User: The target is a heavy metal transport/detoxification protein from Clostridia.

Target sequence: MKKRLTVEGMTCGKCVTNVKIALQGVHGVDNVDVHLKSQIVVVDGTDSVNDKEMKCAIEDAGYIVEKIEQA

Starting minibinder sequence: GLSPAEFRRRGEAIRRRFEAARSLEEKEEILREFLRLVDRFFRQFRNRINIRKLKDSDPELHGVYRFFYATASEMNEVVDRLAAQ

Computed backbone of the complex, before any changes:
């Protein structure tokens, strides 16, 4: 599984770190690569990774997921 | 592999070094070291981590996750502030 998330509200290094570690708490997530300038987060994981859980993790951290796409 | 307690102890040692470091460059290097330890933690415990359930199923592992999250956030905030000066 590889997904590309468009995430609003990431403005600084702290935001990158918060989003990365929040997603690492989601079951099945292997790797998280945050691209601050483009507001894109690339997630690698098992096929069990749940899009709703990723969205919830990011929103609980204080950001907004605009969309999730197959990467 | 490291135990959850060993991860916690190593993380705390790195945090103390971060607090003692005086330059932005040193703090950035130490932050990168801390984040490598965090990545190692997630690689080792990936199959056991489900944060929605972890507090009940493995409180010790949950505590280490929370420690890593809070500490990485705090360290990066300090680095961000220093870089903006």
């Amino acid at each position: 599984m590889k997904k590309r998330l468009t995430v609003e509200g990431m403005t600084c290094g702290k935001c990158v770190t918060n989003v990365k570690i929040a997603l690492q708490g989601v079951h099945g997530v292997d790797n998280v690569d945050v691209h601050l300038k483009s507001q894109i987060v690339v997630v690698d994981g098992t096929d069990s990774v749940n899009d709703k859980e990723m969205k919830c993790a990011i929103e609980d951290a204080g950001y907004i997921v605009e969309k999730i796409e197959q990467a | 592999g490291l135990s959850p307690a060993e991860f916690r102890r190593r993380g705390e040692a790195i945090r103390r070094r971060f607090e003692a470091a005086r330059s932005l460059e040193e703090k950035e290097e130490i932050l990168r070291e801390f984040l490598r330890l965090v990545d190692r933690f997630f690689r080792q415990f990936r199959n056991r981590i489900n944060i929605r359930k972890l507090k009940d199923s493995d409180p010790e592992l949950h505590g280490v996750y929370r420690f890593f999250y809070a500490t990485a956030s705090e360290m990066n905030e300090v680095v961000d502030r220093l870089a903006a000066q």

All structures and outcomes here are computed predictions, not experimental measurements.

What do I51E and Y69L together do to the binder's affinity for the target?

Model: They lower predicted affinity sharply. In the starting design, Ile51 rests on target Gly25 and shares a backbone hydrogen bond with it, while Tyr69 in helix 3 covers target Asn18, Ile21 and Ala22. The mutant cannot be placed reliably. Leucine may cover too little, or glutamate may suit a packing role poorly. The start remains the working design.

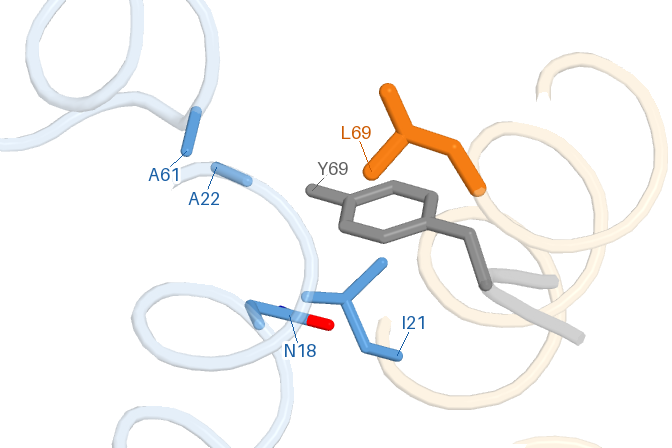
Y69L near target Asn18, Ile21, Ala22 and Ala61, with the old side chain gray, the new one orange and target residues blue. Each close-up shows one of several predicted models, with close polar atoms joined by dashes; only those that persist from model to model count as bonds in the text.

User: Would F68Y with N76D be considered an affinity-maturing change?

Model: No, it severely erodes predicted affinity, leaving no dependable binding arrangement. In helix 3, Phe68 only grazes target Ile21, but Asn76 sits against target Gly13, Lys14 and Thr17, hydrogen bonding to the threonine. Burying a charge there could be costly, though the new tyrosine may also contribute.

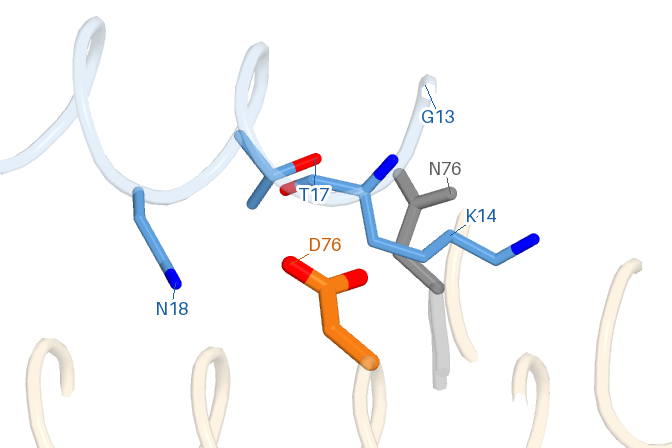
N76D with target Gly13, Lys14, Thr17 and Asn18.

User: Rate I51T with N76T: helps, hurts, or neutral?

Model: Neutral in the prediction, so neither is kept. Thr76 preserves the asparagine's contacts, including the hydrogen bond to target Thr17. Thr51 still touches target Gly25 but loses the backbone bond, and the binder's loop gives up contacts with target His27, at no apparent net cost.

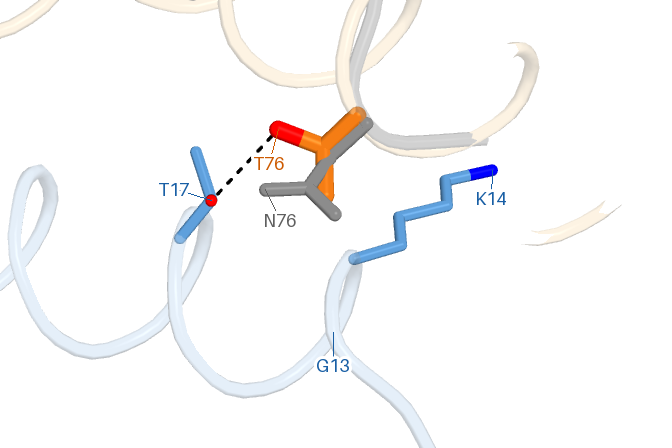
N76T with target Gly13, Lys14 and Thr17.

User: Are G63S and Y69F expected to increase affinity?

Model: No; no real change is expected, and the working design stands. Binder position 63 has no stable target contact either way. Phe69 covers target Asn18, Ile21 and Ala22 as tyrosine does, suggesting that the ring does the work and the hydroxyl is dispensable.

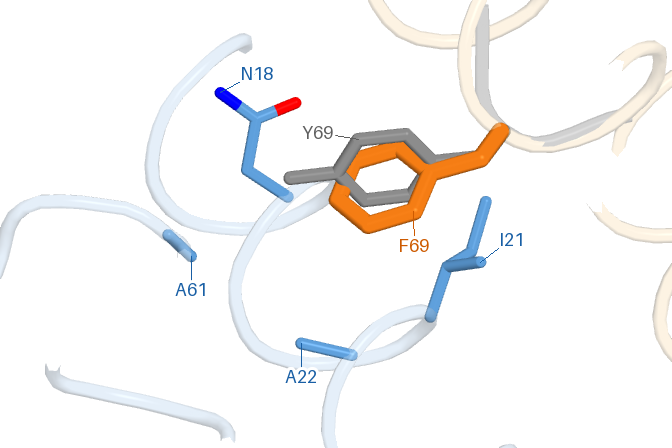
Y69F with target Asn18, Ile21, Ala22 and Ala61.

User: Characterise the effect of R46N and I51M on binding.

Model: Unfavourable: modelled binding suffers. Arg46 in helix 2 forms a salt bridge with target Asp30, whereas asparagine hydrogen bonds to the target backbone at Gln24, Val26 and Val29. Met51 retains the contacts with target Gly25, while other contacts come and go. The new bonds may not repay the lost ones, but neither mutation can be singled out.

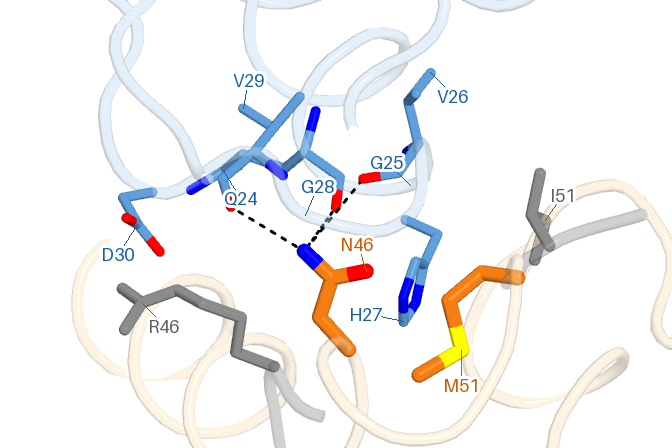
R46N and I51M along target Gln24 through Asp30.

User: What do V38Y and F42N do to affinity?

Model: They greatly lower predicted affinity, and the binder's placement becomes uncertain. Val38 and Phe42 in helix 2 both press on target Ile21, with the ring also reaching target Gln24. Tyrosine may crowd this hydrophobic patch, while small, polar asparagine would cover it poorly.

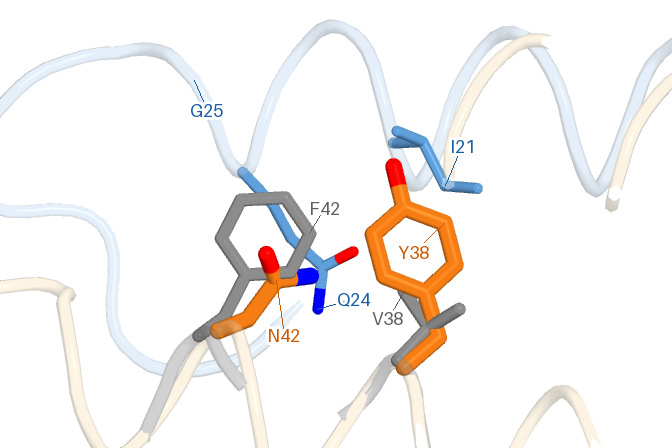
F42N and V38Y overlaid on the working design's pose, with target Ile21, Gln24 and Gly25.

User: Would I49G with K53R count as affinity-maturing?

Model: Yes, it matures predicted affinity, and this mutant becomes the working design. In the binder's loop, Lys53 has no lasting contact, but Arg53 lies against target Glu53 and forms a salt bridge. Gly49 largely gives up the isoleucine's contacts with target Gly25 and His27. Meanwhile, binder Asn50 and Arg52 gain hydrogen bonds to the target backbone at His27 and Gly25, respectively, although binder Tyr65 loses its bond to target Ile21. Glycine's flexibility may let the loop resettle as arginine reaches the acid, but the gain belongs to the pair.

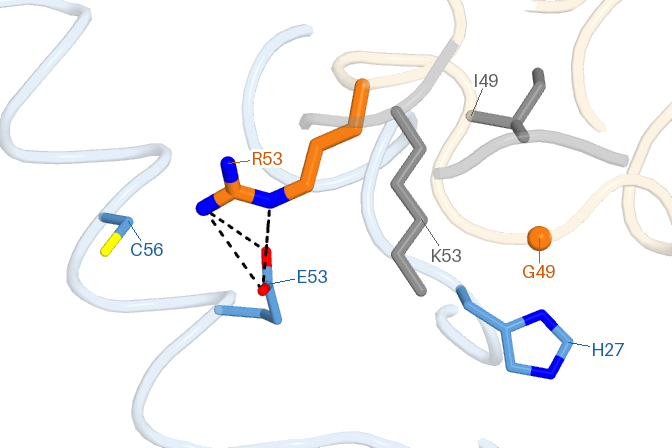
I49G and K53R with target His27, Glu53 and Cys56, the old binder overlaid on the new pose.

User: Do E74R and N76A help, hurt, or make no difference?

Model: They help predicted binding, and both join the working design. Binder position 74 has no steady partner on the target before or after. Ala76 still nestles against target Lys14 and Thr17 without the asparagine's hydrogen bond, so the contacts do not explain the gain. Alanine's strong helix preference may steady helix 3, or the charge reversal at 74 may act indirectly.

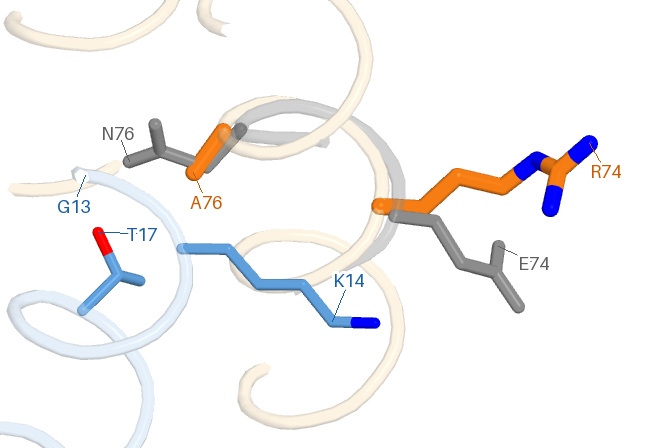
N76A and E74R with target Gly13, Lys14 and Thr17.

User: Is R52M with E77F expected to increase affinity?

Model: No; a decrease is expected. The loop's Arg52 forms salt bridges with target Glu53 and Asp60, and Glu77 in helix 3 forms one with target Lys14. Met52 touches target Gly25 and Val26, and Phe77 still meets that lysine, but these bridges and the backbone bond from position 52 disappear. Nonpolar packing seems a poor substitute for charge pairing here.

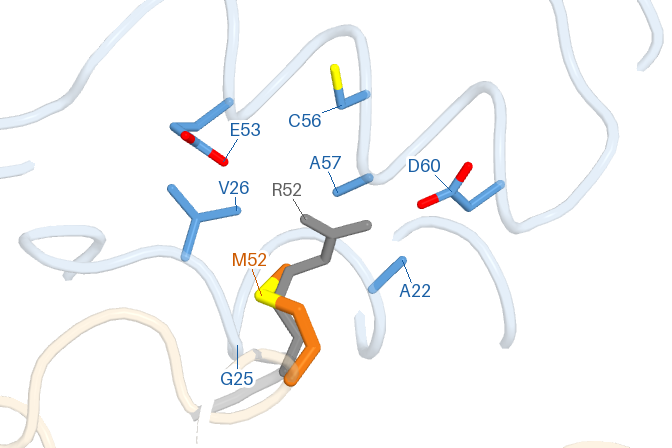
R52M with nearby target residues, including Gly25, Val26, Glu53 and Asp60.

User: Characterise the effect of F42Y with S73E.

Model: Very unfavourable: predicted binding suffers badly, and no credible complex emerges. Binder Phe42 lies across target Ile21, Gln24 and Gly25, while Ser73 in helix 3 hydrogen bonds to target Asn18. There may be too little room for an extra hydroxyl at the first site or a long, charged side chain at the second.

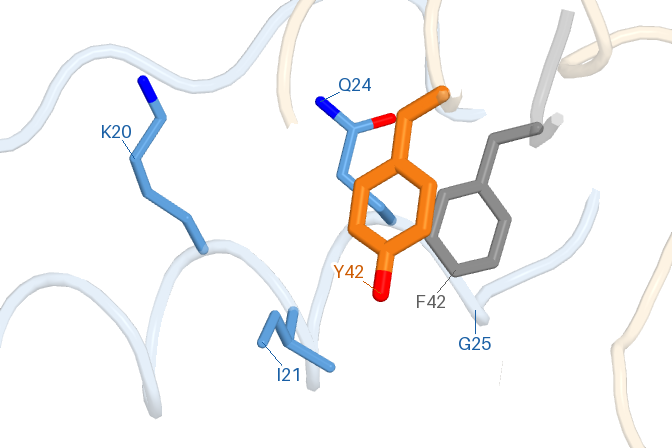
F42Y with target Lys20, Ile21, Gln24 and Gly25.

User: What do R46E and F68P do to affinity?

Model: They lower it steeply in the prediction, with no trustworthy structure to inspect. Glutamate at binder position 46 would turn the attraction to target Asp30 into repulsion. Binder Phe68 hardly meets the target, but proline lacks a backbone amide hydrogen and could distort helix 3. Either might be enough.

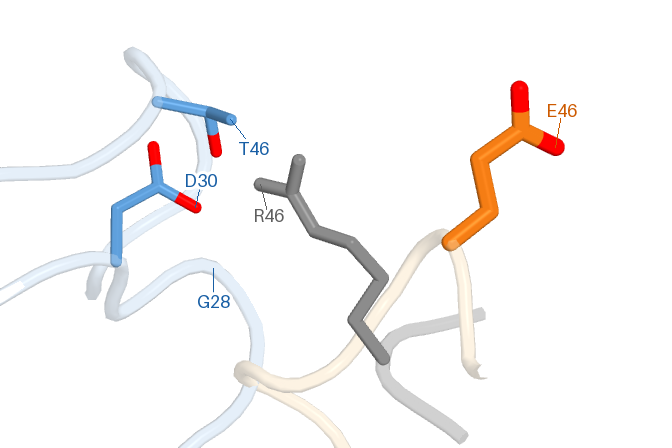
R46E overlaid on the working design's pose, with target Gly28, Asp30 and Thr46.

User: Would R52L with D80G mature affinity?

Model: No, it erodes computed affinity heavily. Leu52 keeps the packing against target Gly25 and Ala57 but loses the salt bridges and backbone bond. Asp80 in helix 3 touches target Cys12 and hydrogen bonds to the target backbone at Gly13 and Lys14; glycine does neither. Those two residues begin a target helix, where free amide groups typically welcome a carboxylate, so the mutant probably loosens two separate anchors.

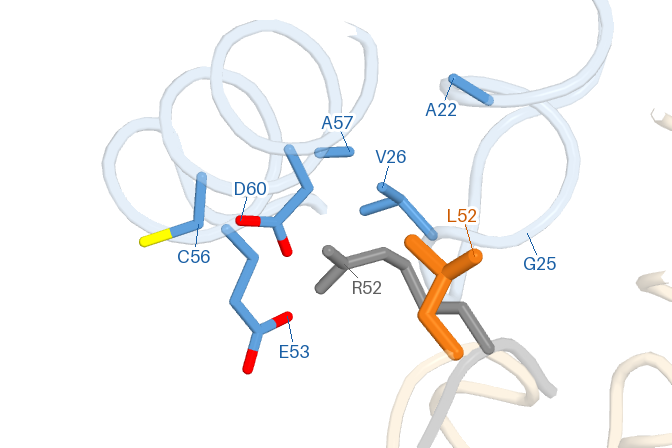
R52L with nearby target residues, including Gly25, Glu53, Ala57 and Asp60.

User: Rate A72M with D80E: helps, hurts, or neutral?

Model: Hurts, by a wide predicted margin, and the binding geometry is unresolved. Ala72 in helix 3 just brushes target Thr17 and Ile21, perhaps across a gap too narrow for methionine. Glu80 keeps the charge, but its extra carbon could misalign the bonds to the backbone of target Gly13 and Lys14.

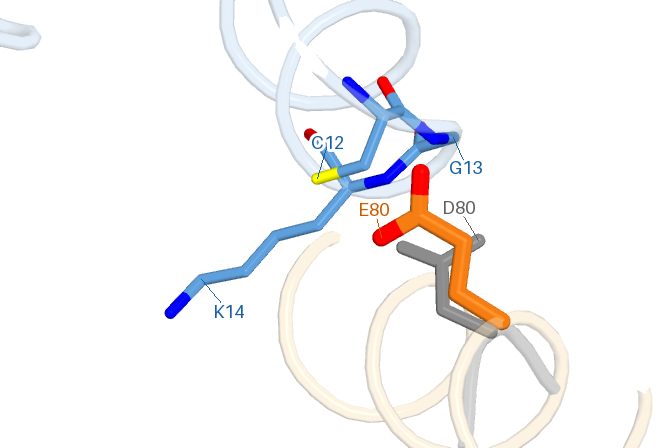
D80E overlaid on the working design's pose, with target Cys12, Gly13 and Lys14.

User: Should N50Q and S73M be expected to increase affinity?

Model: No; a large decrease is expected, without a reliable bound position. Binder Asn50 hydrogen bonds to the backbone of target His27, and binder Ser73 to target Asn18. Glutamine may overshoot the first bond, while methionine replaces the second's hydroxyl with bulk.

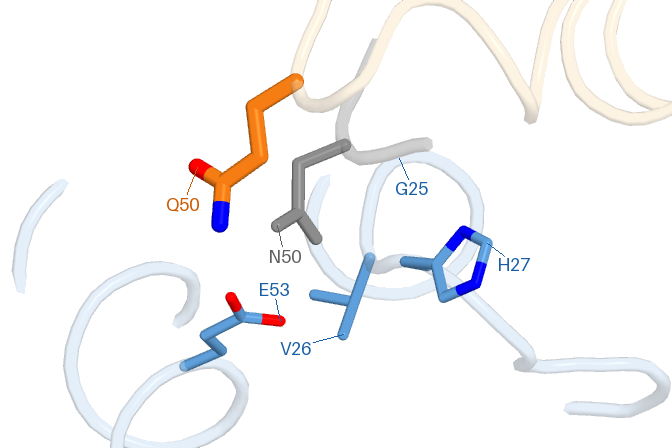
N50Q with target Gly25, Val26, His27 and Glu53.

User: How would you characterise L35M with A72K?

Model: Strongly unfavourable: modelled binding deteriorates and the mutant finds no convincing fit. Leu35 in helix 2 and Ala72 in helix 3 both skim target Thr17 and Ile21. Another setback with a long residue at 72 suggests tight space there, although each comes with a second mutation.

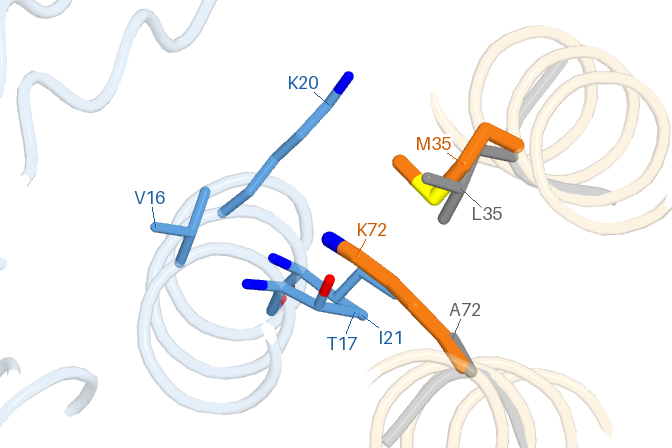
A72K and L35M overlaid on the working design's pose, with target Val16, Thr17, Lys20 and Ile21.

User: What happens to affinity with F42L and R46K?

Model: It is predicted to fall. Lys46 preserves the salt bridge to target Asp30, but Leu42 reaches only target Gln24, losing Ile21 and Gly25. Among other shifts, binder Asp39 loses its bridge to target Lys20, while binder Arg43 and Tyr65 gain hydrogen bonds to the target backbone. The missing ring is a plausible cause, though it is not isolated.

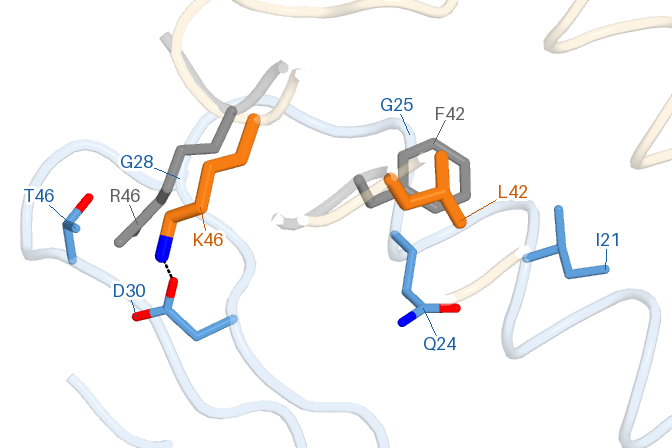
F42L and R46K with nearby target residues, including Ile21, Gln24, Gly25 and Asp30.

User: Would R53V with E77M be an affinity-maturing change?

Model: No, predicted affinity erodes drastically. Binder Val53 loses the arginine's hold on target Glu53. Met77 still leans on target Lys14 but cannot pair with its charge. Removing two salt bridges at once probably accounts for the drop.

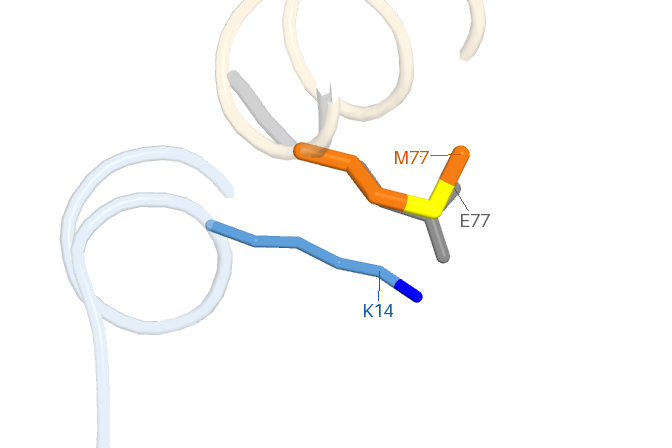
E77M with target Lys14.

User: Which design is best overall?

Model: The working design carrying I49G, K53R, E74R and N76A. It is predicted to bind far better than the start, with a confidently modelled interface.

Its sequence: GLSPAEFRRRGEAIRRRFEAARSLEEKEEILREFLRLVDRFFRQFRNRGNIRRLKDSDPELHGVYRFFYATASRMAEVVDRLAAQ

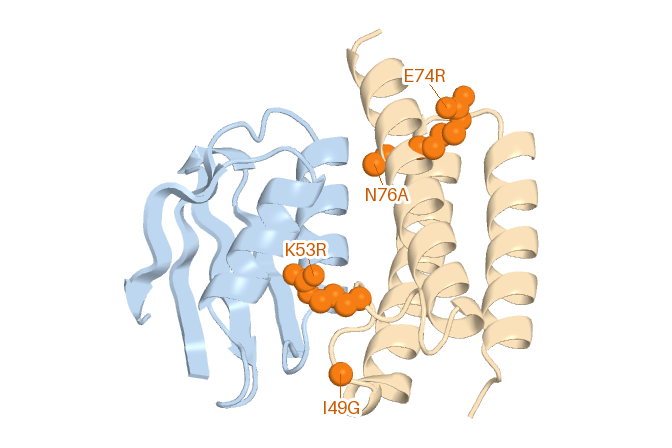
The whole final complex, with the target pale blue, the binder pale orange and side chains that differ from the start as orange spheres.

User: What does this target want from a binder?

Model: The predictions favour a hydrophobic centre surrounded by matched charges, though paired mutations make each position's preference an inference. Target Ile21 is covered by binder Val38 and aromatic rings at 42 and 69, with phenylalanine favoured at 42 and either tyrosine or phenylalanine at 69.

Around that centre, they favour acidic binder residues at 39 and 77 for target Lys20 and Lys14, a basic residue at 46 for target Asp30, and arginines at 52 and 53 for the patch formed by target Glu53 and Asp60. Short polar side chains supply hydrogen bonds: binder Asn50 to the backbone of target His27, Ser73 to target Asn18, and Asp80 to the backbone of target Gly13 and Lys14. The binder's loop, with glycine at 49, also holds target Gly25 through its own backbone, and alanine suits binder positions 72 and 76.

The predictions argue against swapping salt bridges for nonpolar packing, placing an acid opposite target Asp30, or thinning the cover over target Ile21. On the binder, they also discourage longer side chains at 50, 72, 73 and 80, and proline within helix 3.